# Mutating a minibinder against Pantoea RamA

Target, the DNA-binding transcriptional regulator RamA from Pantoea (possibly one domain of it): MHIILRFDMNILHQQVVKELIVWIEGHVTRHISVDDIAKISGYSKWHLQRIFREETGMSIAEFVRKRKIQRAANILRTGDESILSVALNFGFENQQSFTRVFSACYGIPPARWRSLHRKP

Starting minibinder, 66 residues: HRPLTPDEQEVSEFLKNFDALMKSPAGDEPMNRTRVKRVLTPLLPRMEQTGMDEDLIEMVRRILAM

Structure prediction before any mutation:
Amino acid sequence: MHIILRFDMNILHQQVVKELIVWIEGHVTRHISVDDIAKISGYSKWHLQRIFREETGMSIAEFVRKRKIQRAANILRTGDESILSVALNFGFENQQSFTRVFSACYGIPPARWRSLHRKP
Amino acid sequence: HRPLTPDEQEVSEFLKNFDALMKSPAGDEPMNRTRVKRVLTPLLPRMEQTGMDEDLIEMVRRILAM
């Protein structure tokens, strides 16, 4: 039996992306700078984006946006905060901007989505 | 004394950034010491098994022992 003893760089890349995802999940209510992430990770911005896309299928910015919307949707479903308040808490400049991104992710506007998914 | 392979050079650059992380301001860094240790823990046995550069292996061992 012959074992191939070759270091697989995918191990490093997978672990780096895994830790970045955990960090992103803990910071979705804050501004997340890809430049700051790249600087601390030791990879260039371009190299980090390539690794991240290879491992996840999307850019860091796309992933952050998706996670922000998913967390906002949960708040809408479980609480009584206004759409505007939720939008501002997740760093959107205004409700129109939030509605556009939310609708792109969920297919319907946030107020309608809340009405359909809210539990009594 | 052999030159590092391209893969070993990438690992070397990653490890050099750990030293910079030790000097960075406290707080909300995405690759803090704990996260770097989690990244490196599964790497060490593979580095040893594949015969990576011994200076890189020793550097990883030191980091994990911190």

The site on RamA comprised a loop at Leu5 to Phe7, a helical stretch from Met9 to His27, and a second patch from Lys39 to His47. Binder helix 1 lay against the target's Met9, Leu12, Val16, Gly42 and Tyr43. Binder helix 2 ran from the target's Trp23 and Glu19, past Gln15 and Ile11, to Phe7.

All structures and binding effects here were computed, and none was measured. Each mutant was compared with the baseline, the best design up to that point.

## Leucine 43 to aspartate

Changing binder leucine 43 to aspartate was strongly disfavored by the calculation. From helix 2, the leucine had rested against the target's Phe7, Ile11 and Leu12, whereas the mutant could not be placed reliably on RamA. A short, charged side chain probably left this greasy patch unfilled and was costly to strip of water.

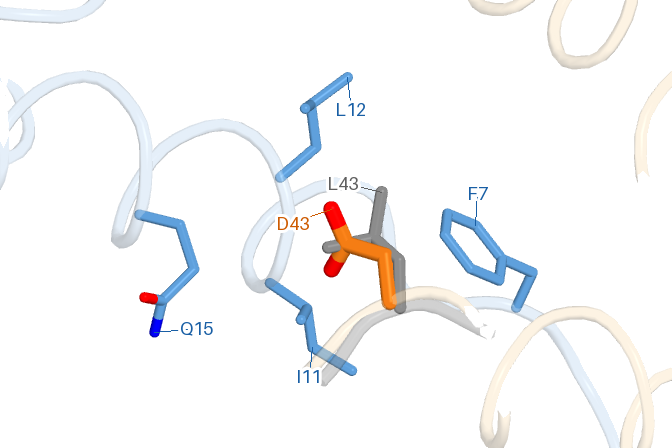
Leucine 43 to aspartate, laid onto the earlier pose near target Phe7, Ile11, Leu12 and Gln15, with the old side chain gray, the new one orange and target residues blue. Each close-up shows one of several predicted models, with close polar atoms joined by dashes; the discussion ignores those that don't recur across predictions.

## Glutamate 29 to leucine

Computed binding stayed about level when binder glutamate 29 became leucine. Neither side chain at this loop position kept in touch with RamA, so the added hydrophobic surface apparently found no partner. The baseline retained Glu29.

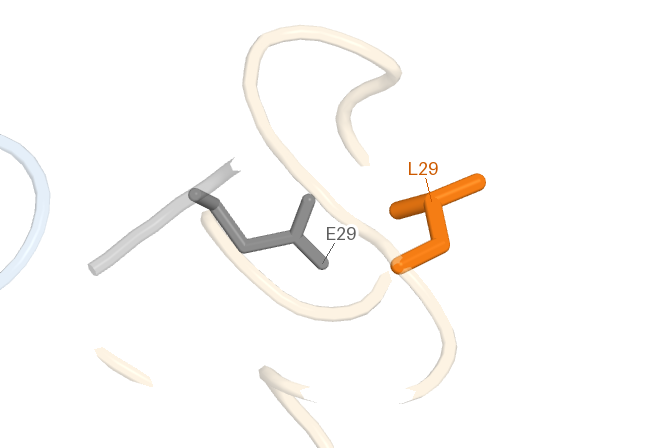
Glutamate 29 to leucine, with the old binder laid onto the new pose and no target residue close enough to draw.

## Leucine 43 to arginine

Mutating binder leucine 43 to arginine was predicted to be severely damaging. Again, a well-defined complex gave way to an uncertain one. With charges of both signs failing here, the likeliest reading was that the target's Phe7, Ile11 and Leu12 needed a nonpolar neighbor.

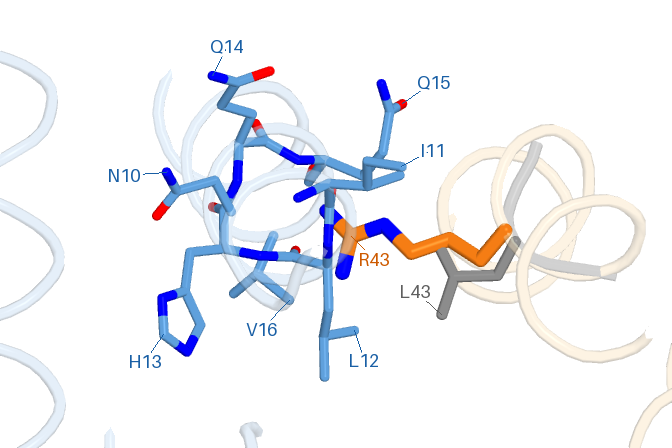
Leucine 43 to arginine, laid onto the earlier pose beside target residues Asn10 through Val16.

## Asparagine 17 to valine, methionine 31 to alanine, arginine 38 to threonine

A binder combining asparagine 17 to valine, methionine 31 to alanine and arginine 38 to threonine came out behind in the prediction. In helix 1, Val17 still touched the target's Gly42 but could not make the asparagine's hydrogen bond to its backbone. In helix 2, Thr38 touched the target's Glu19 without the arginine's salt bridge, and Val39 lost contact with the target's Val16. Binder position 31 had no lasting contact in either form. The missing polar bonds were a plausible cause, but no single mutation could be blamed.

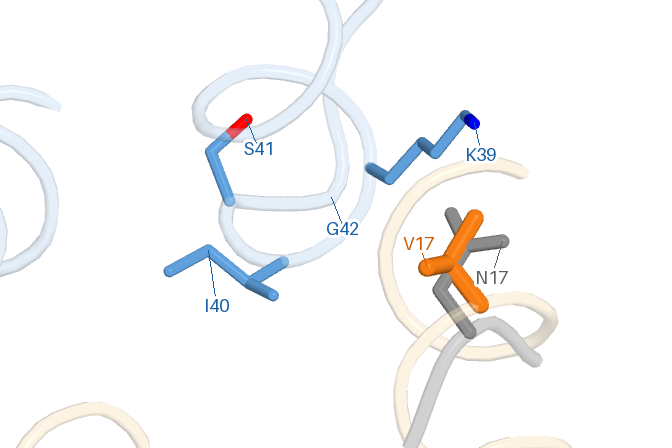
Asparagine 17 to valine, shown with target Lys39, Ile40, Ser41 and Gly42.

## Leucine 21 to serine, arginine 35 to serine, arginine 46 to aspartate

Computed binding went down when the binder's leucine 21 and arginine 35 both became serine and arginine 46 became aspartate. Ser21, in helix 1, gave up a faint contact with the target's Ile40. In helix 2, Ser35 stayed against the target's Glu19 but lost the salt bridge and no longer reached Trp23. Binder Asp46 kept the target's Phe7 and Ile11 as neighbors, though with its charge on a much shorter arm. Binder Met31 newly met the target's Val16 and Ile40, which evidently did not offset the combined cost.

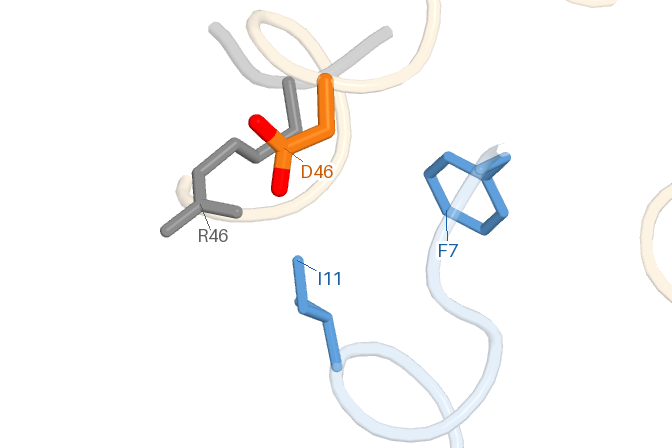
Arginine 46 to aspartate, shown with target Phe7 and Ile11.

## Glutamate 10 to arginine

Binder glutamate 10 to arginine was predicted to destabilize the complex greatly. The glutamate, in helix 1, had nestled against the target's Met9, Tyr43 and His47 and hydrogen-bonded to His13 and Tyr43. Arginine only grazed Met9. Elsewhere, binder Phe18 reached the target's Ser41 and Gly42, while binder Arg35 stopped packing against the target's Glu19. The pocket seemed to need a hydrogen-bond acceptor, and arginine's side chain is a donor.

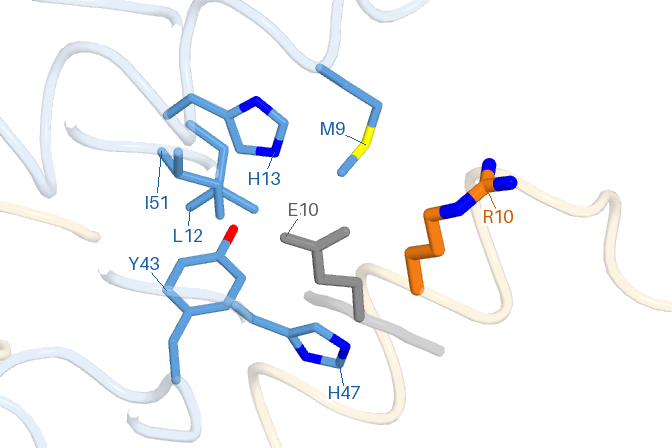
Glutamate 10 to arginine, among target Met9, Leu12, His13, Tyr43, His47 and Ile51.

## Glutamate 10 to valine

With binder glutamate 10 changed to valine, computed binding dropped steeply. Valine preserved the contact with the target's Met9 but lost His13, Tyr43 and His47. Since a small, neutral side chain also failed, arginine's bulk and charge were probably not the whole problem. Both mutants lacked the glutamate's hydrogen bonds.

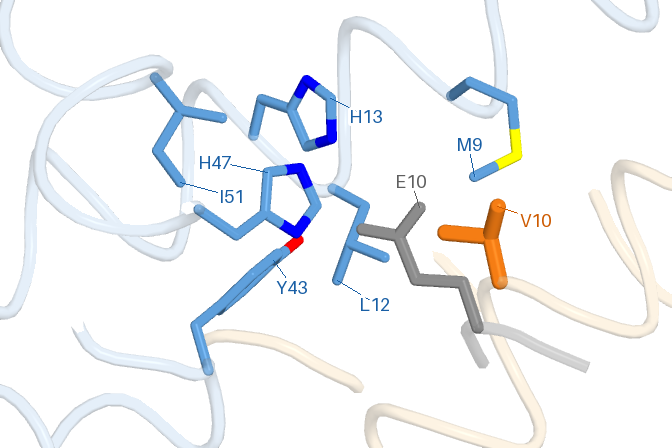
Glutamate 10 to valine, among target Met9, Leu12, His13, Tyr43, His47 and Ile51.

## Aspartate 7 to proline

Replacing binder aspartate 7 with proline was favored by the calculation, and this mutant became the baseline. Both residues lay against the target's Met9. Proline is well accommodated in the first turn of a helix, as here in helix 1, and its nonpolar ring may have suited methionine better than a carboxylate did. Farther away, binder Phe18 gained the target's Ser41 and Gly42, and binder Arg35 gained the target's Ile40. The improvement came even though binder Arg38 lost its salt bridge to the target's Glu19.

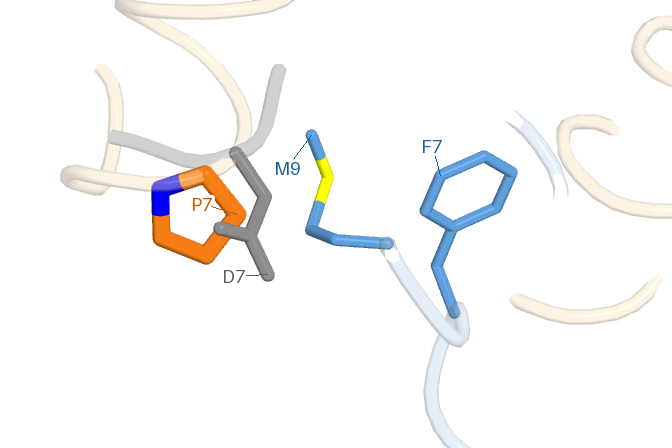
Aspartate 7 to proline, shown with target Phe7 and Met9.

## Asparagine 17 to tyrosine

Binder asparagine 17 to tyrosine came out far behind in the prediction. The tyrosine still lay on the target's Gly42, but its hydrogen bond went to the backbone of Lys39 instead of Gly42. Binder Arg38 also regained its salt bridge with the target's Glu19. These contacts did not explain so large a loss, although the ring may have fitted poorly where a compact amide had approached the target backbone.

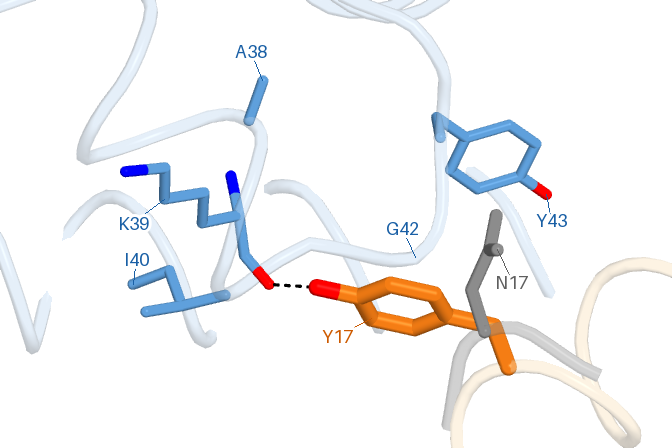
Asparagine 17 to tyrosine, shown with target Ala38, Lys39, Ile40, Gly42 and Tyr43.

## Glutamate 13 to proline

The calculation heavily disfavored changing binder glutamate 13 to proline. The glutamate had only brushed the target's Gly42, and proline made no persistent contact, yet the whole binder shifted. Binder Pro7 left the target's Met9, and binder Glu10 lost its hydrogen bonds to the target's His13 and Tyr43. Salt bridges from binder Arg35 and Arg38 to the target's Glu19 did not compensate. Unlike position 7, position 13 lay well inside helix 1, where proline probably disrupted the backbone hydrogen bonding.

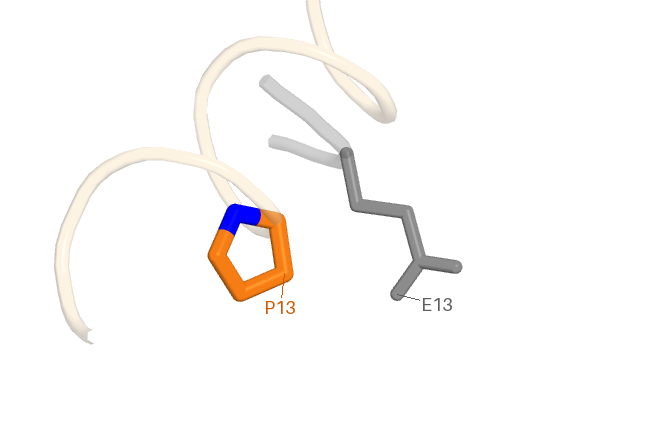
Glutamate 13 to proline, with no target residue near enough to draw.

## Phenylalanine 18 to leucine, alanine 26 to glutamate, methionine 31 to alanine

Together, the binder mutations phenylalanine 18 to leucine, alanine 26 to glutamate and methionine 31 to alanine were predicted to be advantageous. All three entered the baseline. Leu18, in helix 1, kept the target's Gly42 but let go of Ser41, and nearby binder Leu21 settled against the target's Ile40. In the binder loop, Glu26 formed a salt bridge to the target's Lys39, where alanine had made no regular contact. Binder position 31 stayed clear of RamA. The charge pair and the new hydrophobic contact could each have helped, but their shares could not be separated.

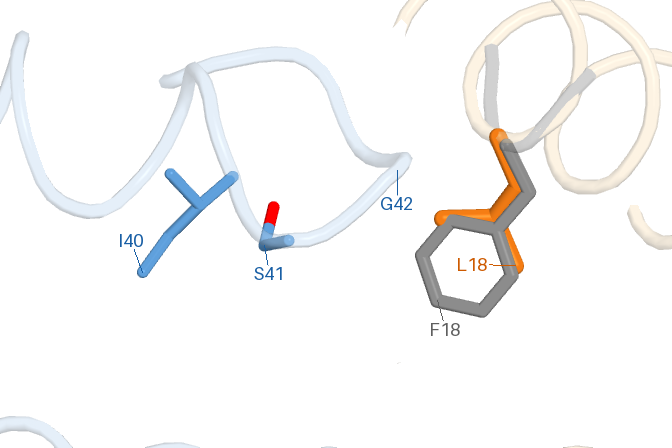
Phenylalanine 18 to leucine, shown with target Ile40, Ser41 and Gly42.

## Glutamine 49 to arginine

Binder glutamine 49 to arginine was predicted to be tolerated, with no real gain, and was not kept. Neither residue at this helix 2 position engaged RamA consistently, so the added charge presumably just faced solvent.

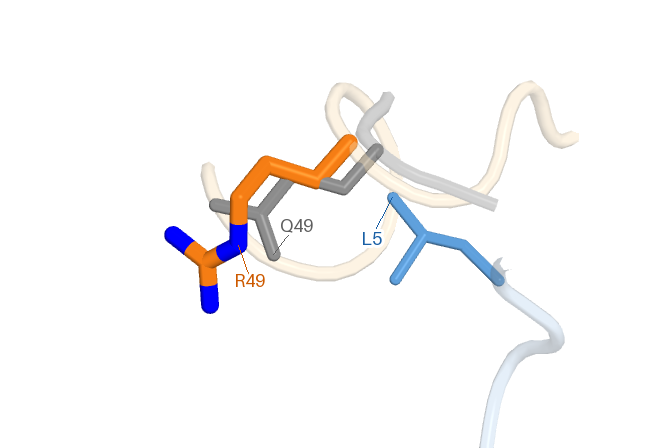
Glutamine 49 to arginine, shown with target Leu5.

## Valine 11 to arginine

Computed binding fell sharply when binder valine 11 became arginine. The valine, in helix 1, had touched the target's Met9, and arginine reached Phe7 as well. The wider contact was probably a poor match, because it brought a bulky, charged group into a hydrophobic part of the interface.

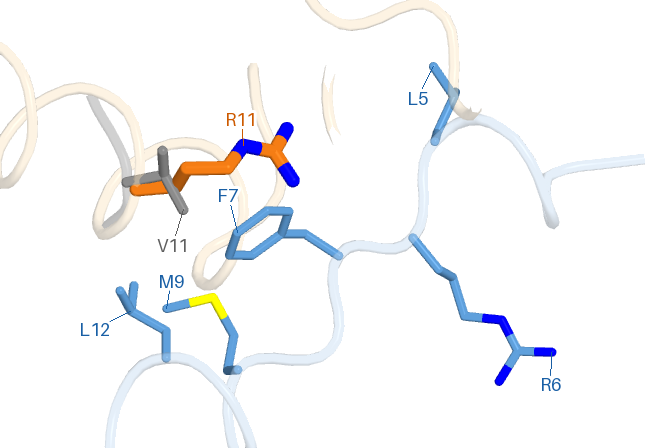
Valine 11 to arginine, shown with target Leu5, Arg6, Phe7, Met9 and Leu12.

## Valine 39 to isoleucine

Changing binder valine 39 to isoleucine left the prediction essentially unchanged, and valine stayed. From helix 2, both side chains met the target's Gln15, Val16 and Glu19, suggesting room for an extra carbon but no reward for it. The salt bridge between binder Glu26 and the target's Lys39 disappeared without evident cost, a hint that it mattered little.

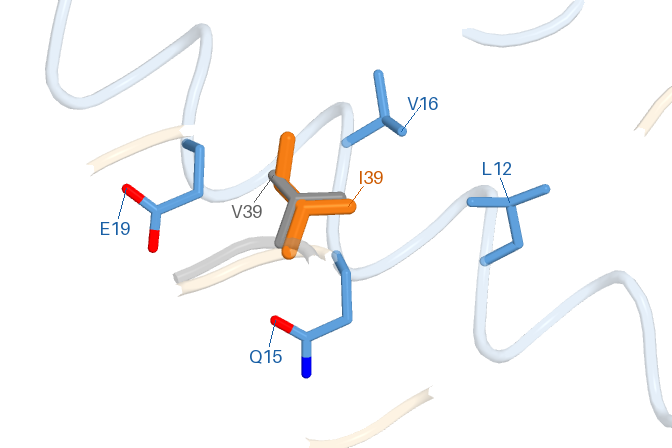
Valine 39 to isoleucine, shown with target Leu12, Gln15, Val16 and Glu19.

## Arginine 35 to tyrosine

Binder arginine 35 to tyrosine was predicted to stabilize the complex and was carried into the baseline. The arginine had lain against the target's Glu19, Trp23 and Ile40, hydrogen-bonding to the Ile40 backbone. Tyrosine kept Glu19 and Ile40, exchanged Trp23 for Leu20 and Ser41, and bonded to the Ser41 backbone. Binder Asn32 picked up a hydrogen bond to the target's Trp23. The aromatic ring likely suited the target's Leu20 and Ile40, while its hydroxyl could still satisfy a backbone group.

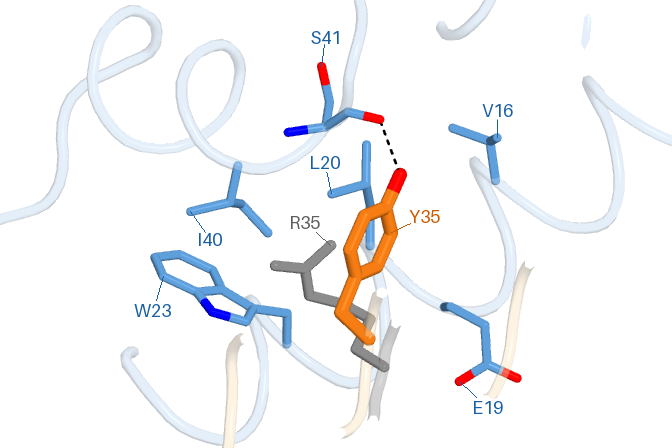
Arginine 35 to tyrosine, among target Val16, Glu19, Leu20, Trp23, Ile40 and Ser41.

## Methionine 47 to isoleucine

The calculation was about neutral toward binder methionine 47 to isoleucine, so methionine remained. Each leaned from helix 2 onto the target's Phe7, which seemed to accept either nonpolar shape.

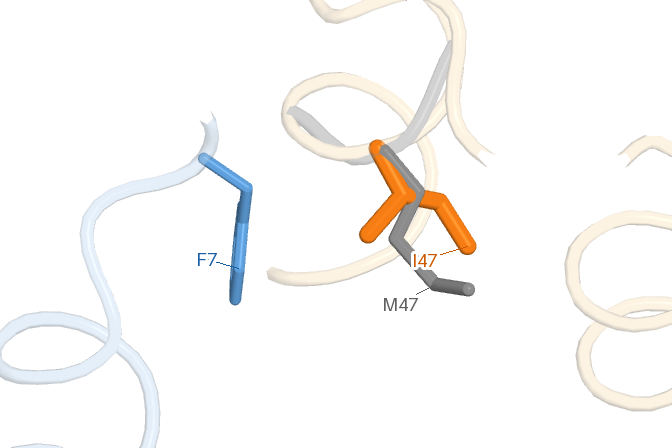
Methionine 47 to isoleucine, shown with target Phe7.

## Proline 7 to phenylalanine, glutamate 10 to phenylalanine, tyrosine 35 to glycine

Changing binder proline 7 and glutamate 10 to phenylalanine, along with tyrosine 35 to glycine, was predicted to be highly damaging. No dependable arrangement of the complex emerged. The mutations put a large ring beside the target's Met9, removed the acceptor for its His13 and Tyr43, and took away the side chain that had covered its Leu20 and Ile40. Losing binder Glu10 had been very costly by itself before, but the individual contributions here remained unknown.

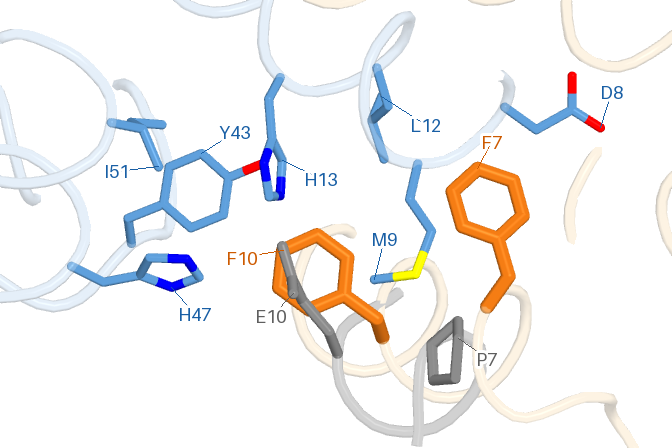
Glutamate 10 to phenylalanine and proline 7 to phenylalanine, shown with target Asp8, Met9, Leu12, His13, Tyr43, His47 and Ile51.

## Glutamate 10 to threonine, asparagine 32 to methionine, proline 42 to alanine

The binder carrying glutamate 10 to threonine, asparagine 32 to methionine and proline 42 to alanine was disfavored by the calculation. Thr10 retained only the target's Met9 and was presumably too short to reach His13 and Tyr43. In helix 2, Met32 traded a hydrogen bond with the target's Trp23 for contact with Ile40, and Ala42 stayed on the target's Gln15.

Binder Glu29 gained a hydrogen bond to the target's His27. However, binder Leu18 left the target's Gly42, and binder Arg38 lost a backbone hydrogen bond with the target's Gln15. The loss was milder than in other mutants lacking Glu10, for reasons the combination left unresolved.

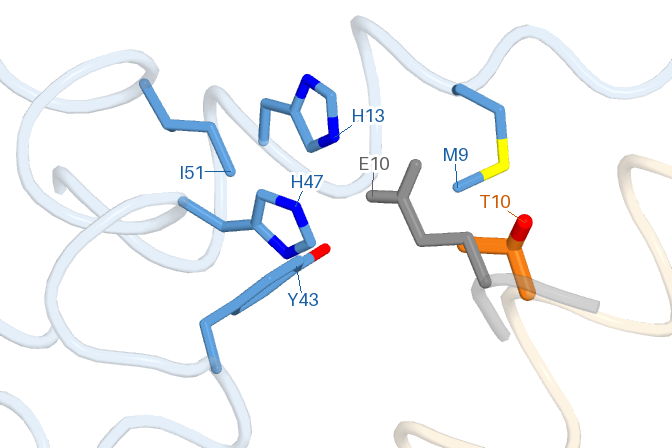
Glutamate 10 to threonine, shown with target Met9, His13, Tyr43, His47 and Ile51.

## Leucine 18 to phenylalanine

Returning binder leucine 18 to phenylalanine barely moved computed binding, and leucine was kept. The ring held the target's Gly42 and recovered Ser41 without benefit. This suggested that the earlier gain owed more to the accompanying mutations at binder positions 26 and 31, although Tyr35 had since altered the surroundings.

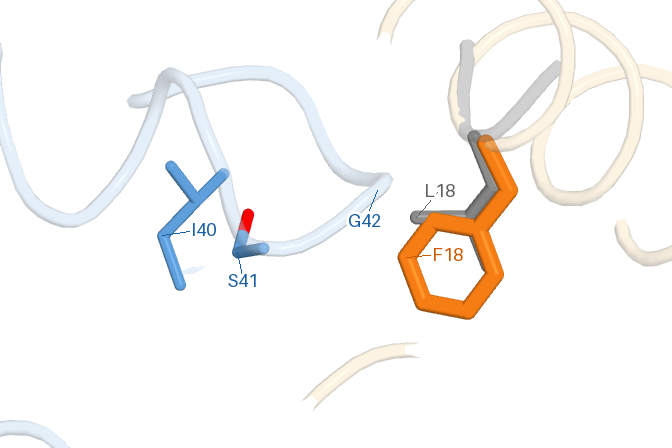
Leucine 18 to phenylalanine, shown with target Ile40, Ser41 and Gly42.

## The resulting design and what RamA wants

The best design overall: HRPLTPPEQEVSEFLKNLDALMKSPEGDEPANRTYVKRVLTPLLPRMEQTGMDEDLIEMVRRILAM

It carried aspartate 7 to proline, phenylalanine 18 to leucine, alanine 26 to glutamate, methionine 31 to alanine and arginine 35 to tyrosine. It came out far ahead of the starting binder in the prediction, with a confidently modelled interface.

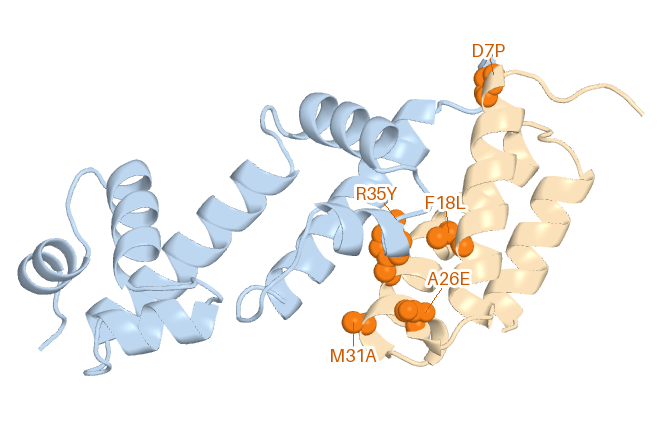
The whole final complex, with the target pale blue, the binder pale orange and the side chains that differ from the start as orange spheres.

The predictions favored a nonpolar face toward the target's Phe7, Met9 and Leu12, supplied by binder Pro7, Val11, Leu43 and Met47. Binder Phe14, which was never mutated, extended that face to the target's Val16 and Tyr43. Similar hydrophobic side chains were interchangeable at binder positions 18, 39 and 47.

Around this face, the predictions favored polar groups of the right reach. Binder Glu10 hydrogen-bonded to the target's His13 and Tyr43, and compact binder Asn17 to the backbone of the target's Gly42. Binder Tyr35 combined a ring against the target's Leu20 and Ile40 with a bond to the Ser41 backbone. Salt bridges seemed less decisive, and the one from binder Glu26 was not a steady feature of the final interface.

The predictions argued against a charge at binder position 43, arginine at 11, tyrosine at 17, proline in the middle of helix 1, and every tested replacement of Glu10.